# A minibinder against the basic face of RelE/StbE

An arginine rising from a β-strand marked the binding site on mRNA interferase RelE/StbE from a Methanofollis species. Around it lay more arginines and lysines, a glycine-containing loop and two C-terminal tyrosines. An 88-residue helical minibinder was modelled against this surface. All structures and outcomes here came from prediction, not measurement, and real binding may differ.

Target sequence: MIWRIVITPGAERDFTRFQLHEKQRIKNRLYQLAEEPHPRRHLKKLKGHQDSPLYSLRVGRFRILLALEDDTLVIIVIEIGDRRNIYKSY

Starting binder sequence: MSLKERVIIELNKLKEMVDNVGSEELLSQVKIFEDVFEEYEKESGISRKEKIKIFTMLDDIEEFLEEGEIDEARKLIKKLIKRVEKVI

Backbone model:
Amino acid sequence: MIWRIVITPGAERDFTRFQLHEKQRIKNRLYQLAEEPHPRRHLKKLKGHQDSPLYSLRVGRFRILLALEDDTLVIIVIEIGDRRNIYKSY
Amino acid sequence: MSLKERVIIELNKLKEMVDNVGSEELLSQVKIFEDVFEEYEKESGISRKEKIKIFTMLDDIEEFLEEGEIDEARKLIKKLIKRVEKVI
Repeated sequence: MIWRIVITPGAERDFTRFQLHEKQRIKNRLYQLAEEPHPRRHLKKLKGHQDSPLYSLRVGRFRILLALEDDTLVIIVIEIGDRRNIYKSY
Repeated sequence: MSLKERVIIELNKLKEMVDNVGSEELLSQVKIFEDVFEEYEKESGISRKEKIKIFTMLDDIEEFLEEGEIDEARKLIKKLIKRVEKVI
């Protein structure tokens, strides 16, 4: 594993809402991404001017919001959402 | 014309279009709005948290439209409009 996965408290809370098989599918995709020397090739850069760029990864119906720390080779999982449900309370 | 005024113009076009046009035309206007909003947010006082929410909504809207899920896209566009109006 070239990159280390770090999950934020917000993303930890997101995980509590998902079924075990869904969590495993997401984790497996993240592990695959962490084995890539150039993970940005598999990610869509989120638009907007941010001090640190954010990226989007799709896993089935889920969107995963990520940041990358190149100096320490860390993939930070910021948010995990079901695209059809995450905005219903808004 | 200011960037804020351009944002308002393109947002109002989205309001007019959201229930009245198909996915292709709607996607085109969403991308125009996104480009203008991206320039505007550079000078705005919008919080980082709100900017991230808006751009993730835009990304999801574009995907729904590309997938032909126009009903989901329309719902999310209406929420986007309300959220943008609160911060501009």

The strand arginine, the target's Arg63, formed a salt bridge with Asp60 in the binder's third helix. That helix crossed the site, with the second reaching the target's loop at Lys47 to His49 and the fourth its C-terminal end. Each candidate carried two replacements in the binder and was compared with the incumbent, the best design up to that point.

## The Lys47 loop and the C-terminal tyrosines

Lysine in place of Phe55, with alanine in place of Lys79, gave a large predicted loss. Phe55 had rested against the target's Leu46, Lys47 and Gly48, and the lysine reached only the latter two. Ala79 gave up hydrogen bonds to the target backbone at Tyr87 and Lys88, while the binder's Met57 and Asp60 also lost hold of Tyr87. Trading a broad ring for a positive charge beside Lys47 was a plausible cause, although either replacement could have contributed.

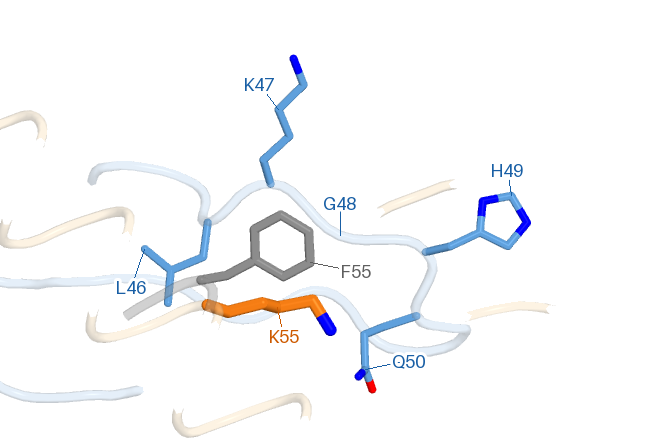
Lysine in place of Phe55 near Leu46, Lys47 and Gly48, with the old side chain gray, the new one orange and target residues blue. These views use one predicted model apiece and draw its polar contacts as dashes; only those that persist from model to model count as bonds in the text.

Predicted affinity rose with valine in place of Ile52 and tryptophan in place of Phe55, and this candidate became the incumbent. Valine still touched the target's Leu54, and tryptophan covered the same three loop residues as phenylalanine. The binder's Glu62 gained a salt bridge to the target's Lys47. Because glycine leaves its backbone exposed, the larger indole may have found more flat surface to lie on, though its effect was not separated from the valine's.

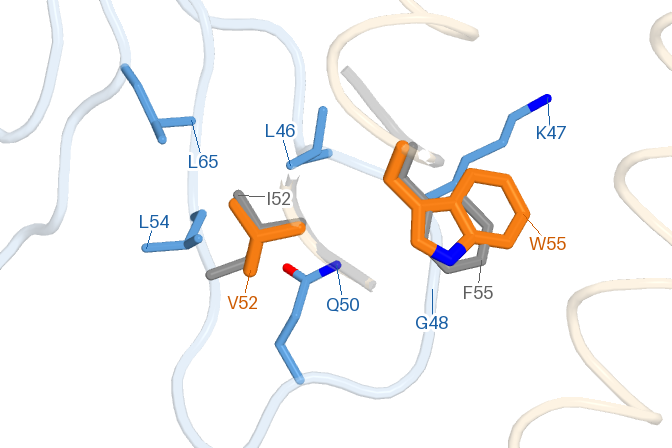
Tryptophan in place of Phe55 and valine in place of Ile52, with the target's Leu46, Lys47, Gly48 and Leu54.

Phenylalanine in place of Met57 and leucine in place of Phe64 were computed to be strongly unfavorable. Met57 had lain against the target's Tyr87 and Tyr90, and Phe64 against its Arg83 and Arg84. The candidate could not be placed reliably on the target, so there were no new contacts to interpret. A rigid ring may have fitted poorly where flexible methionine had met the tyrosines, but this remained conjecture.

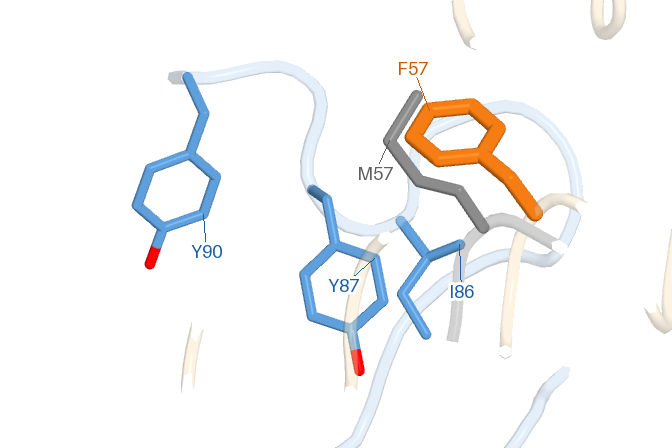
Phenylalanine in place of Met57, with the target's Ile86, Tyr87 and Tyr90.

## Lys44, Ser56 and the neighboring loop

Histidine in place of Asp59, together with leucine in place of Lys79, was predicted to stabilize the complex, and both were carried forward. Asp59 had formed a salt bridge with the target's Lys44, touched Leu46 and hydrogen-bonded to Ser56. Histidine kept the hydrogen bond and packed against all three, while the binder's Glu63 took up the pairing with Lys44. Leu79 lost the lysine's backbone hydrogen bonds and only grazed the target's Tyr87, and the binder's Trp55 and Thr56 slipped off Leu46. The gain may have come from added ring packing with the charge still compensated, or from removing a lysine near a basic target.

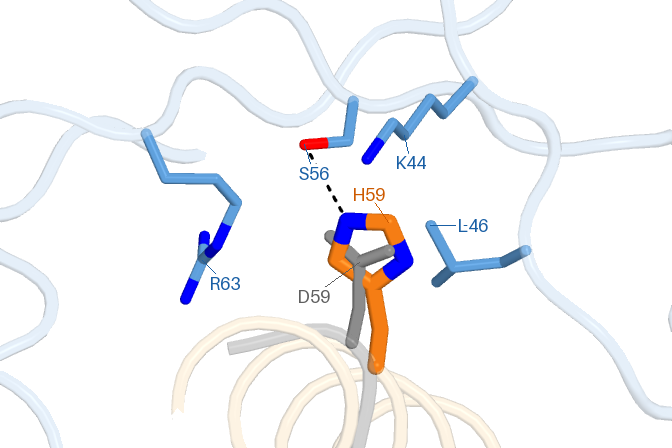
Histidine in place of Asp59, with the target's Lys44, Leu46, Ser56 and Arg63.

A predicted loss followed from asparagine in place of Trp55 and tyrosine in place of Phe64. The small amide made only glancing contact with the target's Lys47 loop, where the indole had packed. Tyr64 added a hydrogen bond to the backbone of the target's Arg83 and exchanged contact with Arg84 for Ile86. The uncovered loop seemed the likelier liability.

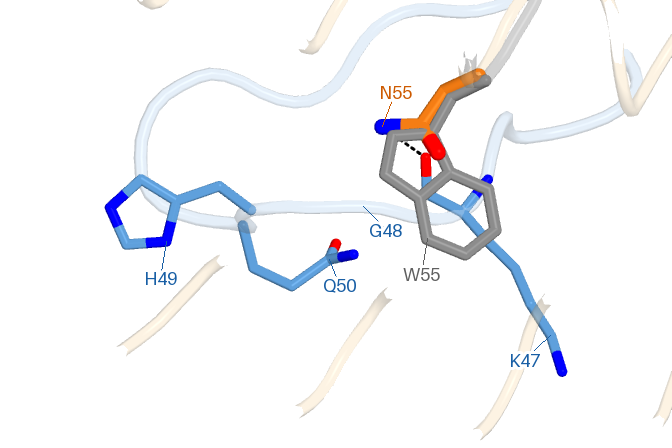
Asparagine in place of Trp55, with the target's Lys47, Gly48 and His49.

## The arginine cluster and its margins

With lysine in place of Glu34 and phenylalanine in place of Asp60, predicted affinity fell sharply. Glu34 had paired with the target's Lys47, whereas Lys34 hydrogen-bonded to the backbone of Leu46. Phe60 packed against the target's Arg63, Gly81, Arg83 and Ile86, but could supply neither the aspartate's salt bridge to Arg63 nor its hydrogen bond to Tyr87. The binder shifted on the target, and the new nonpolar contact apparently did not repay the removal of two acids.

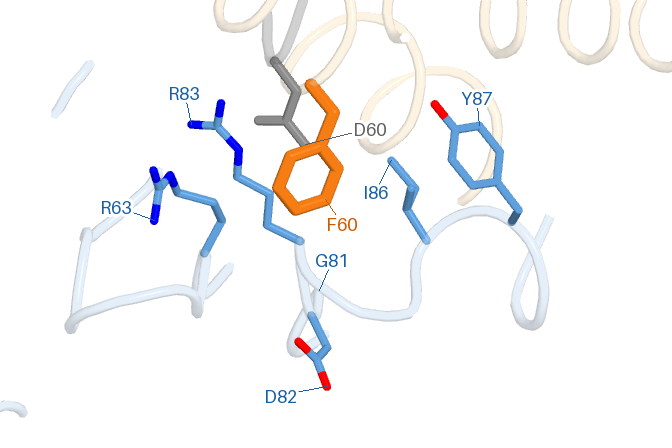
Phenylalanine in place of Asp60, with the target's Arg63, Gly81, Arg83, Ile86 and Tyr87.

Glutamine in place of Glu38 and lysine in place of Glu67 were predicted to be deleterious. Glu38 had lain against the target's Gly48 and His49, and glutamine merely brushed Gly48. Glu67 had bridged the target's Arg58 and Arg83, and lysine put a positive charge close to both. Turning attraction into repulsion offered the simplest explanation.

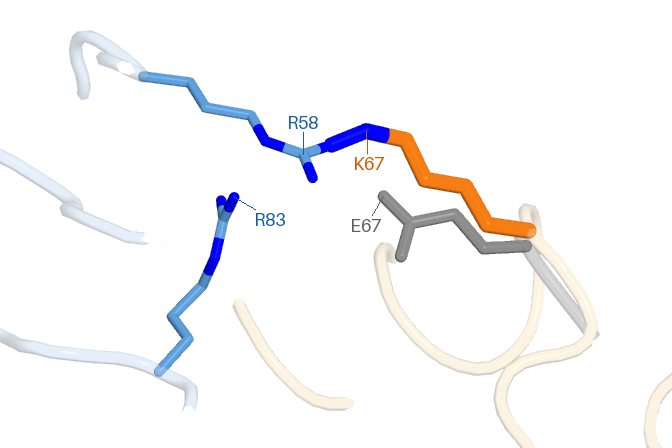
Lysine in place of Glu67, with the target's Arg58 and Arg83.

Asparagine in place of Glu62, combined with lysine in place of Leu79, was computed to be unfavorable. Asn62 lost the salt bridge to the target's Lys47 and found no lasting partner, although the binder's Asp35 now paired with that lysine. The restored Lys79 again packed on the target's Tyr87 and hydrogen-bonded to its backbone. These contacts did not readily account for the result, but both replacements made the binder more positive, which probably suited this surface poorly.

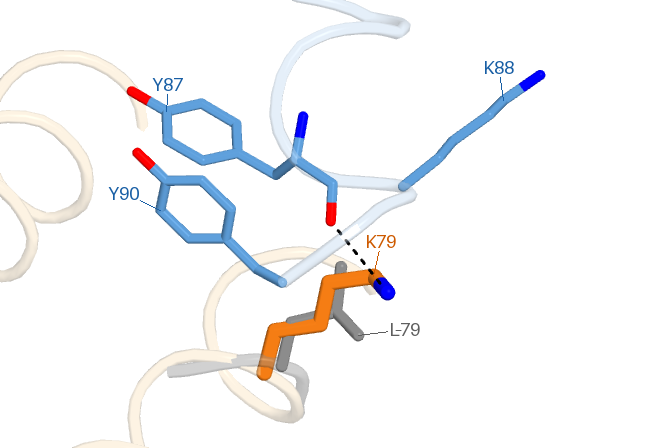
Lysine in place of Leu79, with the target's Tyr87, Lys88 and Tyr90.

## The edges at Arg84 and His49

Aspartate in place of Glu72 and isoleucine in place of the binder's Arg83 were predicted to be neutral, and the incumbent stayed. The shorter acid preserved both packing and a salt bridge with the target's Arg84. Ile83 still touched the target's Tyr90 but lacked the arginine's hydrogen bond to its backbone. That bond appeared dispensable, unless small effects had cancelled.

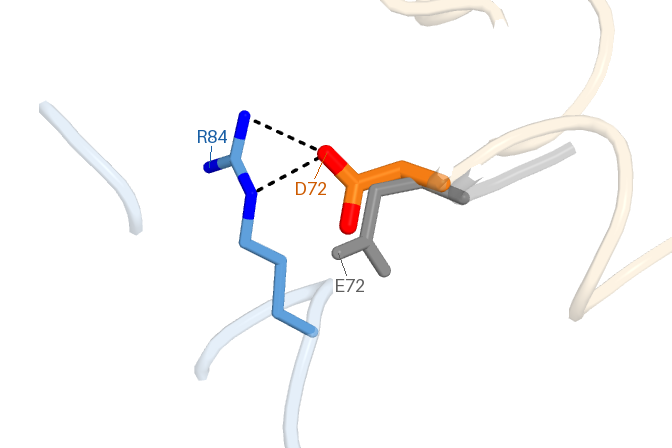
Aspartate in place of Glu72, with the target's Arg84.

Predicted affinity was likewise little changed by aspartate in place of Glu38 and aspartate in place of Glu69, and neither was retained. Asp38 traded packing on the target's Gly48 and His49 for a hydrogen bond to His49, while Asp69 kept the salt bridge to the target's Arg84. These edge positions seemed to tolerate a shorter side chain of the same charge.

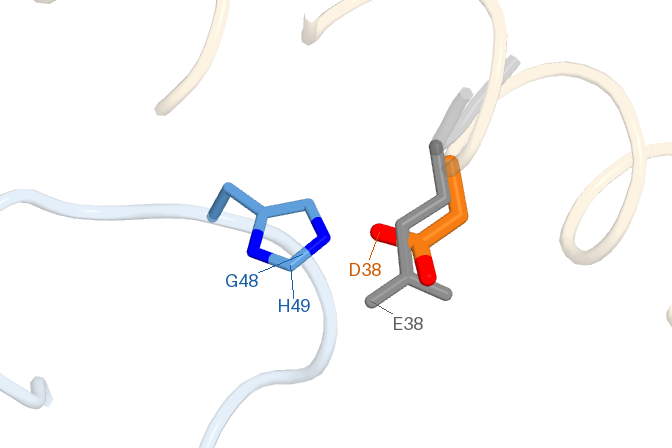
Aspartate in place of Glu38, with the target's Gly48 and His49.

## The surface from Arg63 to Arg83

Glutamine in place of Glu34 and tyrosine in place of Asp60 were predicted to destabilize the complex. The salt bridge to the target's Lys47 became a hydrogen bond. Tyr60 packed on the target's Arg63, Arg83 and Ile86, without the aspartate's salt bridge or its hydrogen bond to Tyr87. The binder's Glu63 left the target's Lys44 to pair with Arg63, suggesting that one charged group was compensated at the expense of another.

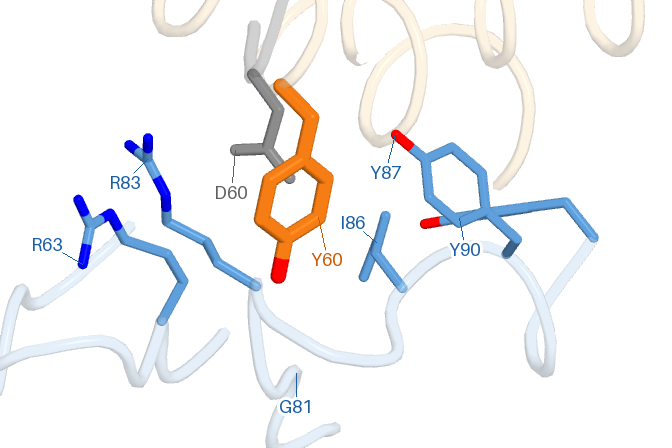
Tyrosine in place of Asp60, with the target's Arg63, Arg83, Ile86 and Tyr87.

Methionine in place of Asp60, with aspartate in place of Glu67, brought a predicted loss. Methionine touched the same three target residues as tyrosine had, and the binder's Glu63 made the same switch of partners. Asp67 still paired with the target's Arg83 but no longer reached Arg58. Flexibility at position 60 seemed no substitute for charge, although the shortened acid may have shared the blame.

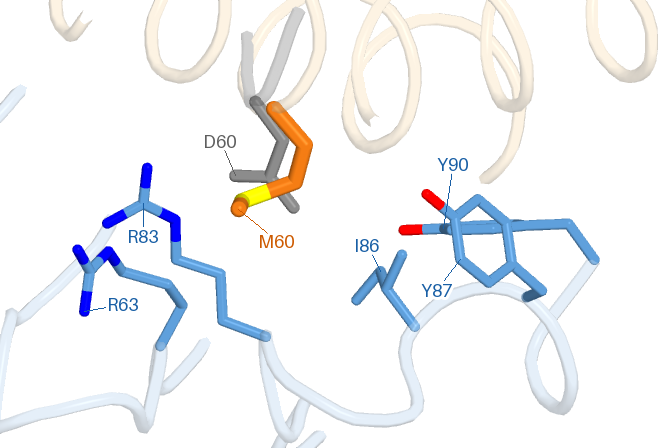
Methionine in place of Asp60, with the target's Arg63, Arg83, Ile86 and Tyr87.

Aspartate in place of Phe64 and leucine in place of Glu72 were predicted to be beneficial, and this candidate became the incumbent. Where the phenyl ring had leaned on the target's Arg83 and Arg84, Asp64 formed a salt bridge with Arg83. Leu72 gave up a salt bridge to Arg84 but kept the packing, and the binder's Glu69 still paired with that arginine. Trp55 regained the target's Leu46, and Asp60 moved its hydrogen bond from the target's Tyr87 to Tyr90. In effect an acidic and a nonpolar side chain had traded roles, perhaps putting the charge where it was more useful.

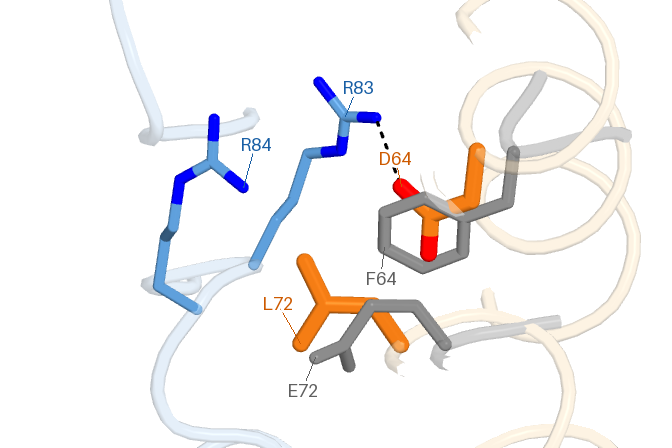
Leucine in place of Glu72 and aspartate in place of Phe64, with the target's Arg83 and Arg84.

Predicted affinity dropped steeply with glutamine in place of Thr56 and glutamine in place of Glu67. Gln56 touched the target's Arg63, as threonine had. Gln67 lost both salt bridges, to the target's Arg58 and Arg83, keeping only faint contact with Arg58. The binder's His59 and Glu69 also lost their bonds to the target's Ser56 and Arg84, respectively. An amide of glutamate's size apparently could not replace its charge, though the longer side chain at position 56 may also have disturbed the fit.

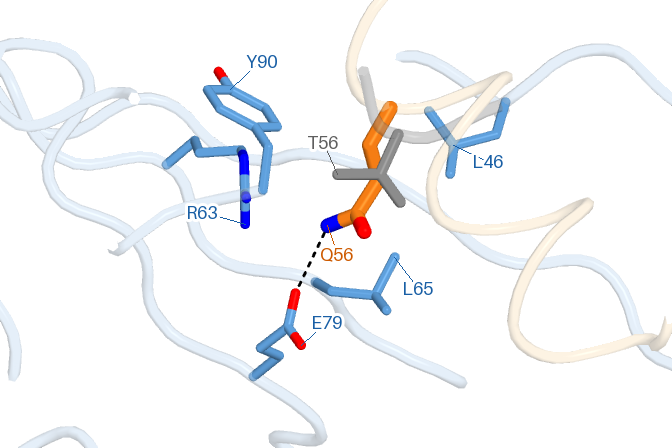
Glutamine in place of Thr56, with the target's Leu46, Arg63 and Leu65.

Serine in place of Glu41 and proline in place of Asp60 were predicted to be highly deleterious. Glu41 had packed on the target's His49 and hydrogen-bonded to its backbone, and Asp60 had linked the target's Arg63 and Tyr90. No dependable binding arrangement emerged. Proline lacks both a charge and a backbone amide hydrogen, so it could have removed the salt bridge and distorted the third helix at once.

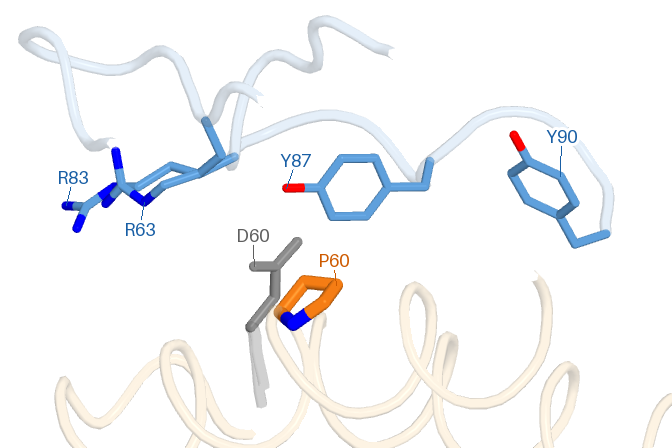
Proline in place of Asp60, with the target's Arg63, Arg83, Tyr87 and Tyr90.

Tyrosine in place of Trp55 and glutamine in place of Asp60 produced a large predicted loss. The smaller ring kept the target's Lys47 and Gly48 but missed Leu46. Gln60 still touched the target's Tyr90, without the hydrogen bond to it or the salt bridge to Arg63, and the binder's His59 parted from the target's Ser56. Even a polar stand-in for the aspartate seemed inadequate, although the tyrosine's share was unknown.

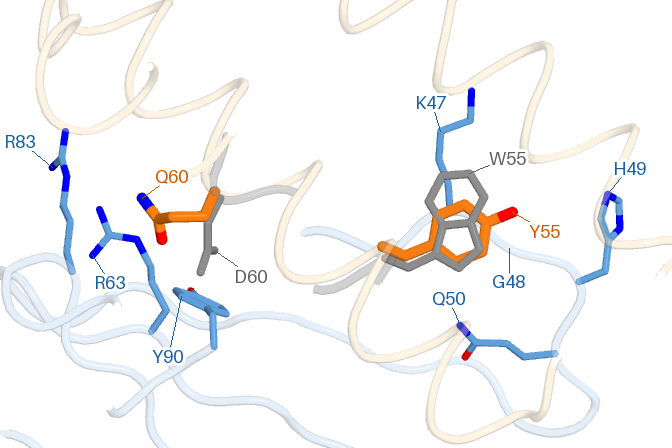
Tyrosine in place of Trp55 and glutamine in place of Asp60, with the target's Lys47, Gly48, Arg63 and Tyr90.

## The assembled interface

The best design overall carried Val52, Trp55, His59, Asp64, Leu72 and Leu79. It was computed to be far more favorable than the starting binder, and its interface was modelled with confidence.

Final binder sequence: MSLKERVIIELNKLKEMVDNVGSEELLSQVKIFEDVFEEYEKESGISRKEKVKIWTMLHDIEEDLEEGEIDLARKLIKLLIKRVEKVI

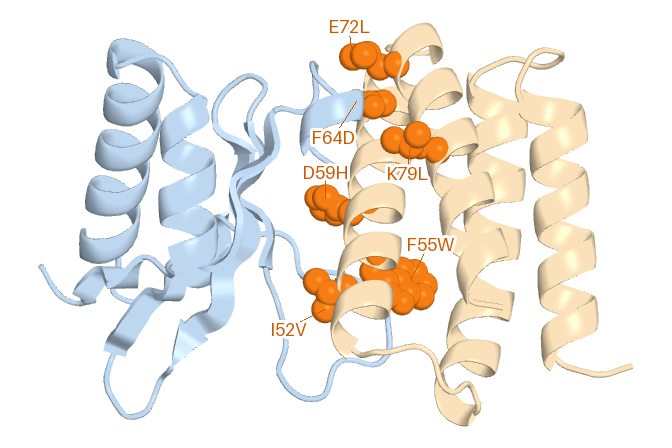
The final complex, with the target pale blue, the binder pale orange and the side chains that differ from the start shown as orange spheres.

## What the site asked of a binder

Since replacements came in pairs, preferences at single positions remained inferences. The predictions favored a row of acids along the binder's third helix: Asp60 for the target's Arg63, Glu62 for Lys47, Glu63 for Lys44 and Arg58, Asp64 for Arg83, and Glu67 for both Arg58 and Arg83. Every candidate that altered Asp60 or Glu67 fared worse in the models.

Among the binder's uncharged residues, they favored tryptophan at 55 over the target's Leu46 to Gly48, histidine at 59 beside its Ser56, and leucine at 72 against its Arg84, with Val52, Thr56, Met57 and Leu79 retained. Either acid was tolerated at binder positions 38 and 69. The predictions argued against adding lysines near this basic surface, shrinking the ring at 55, putting proline in the third helix, and giving up the charge at 60 or the charge and reach at 67.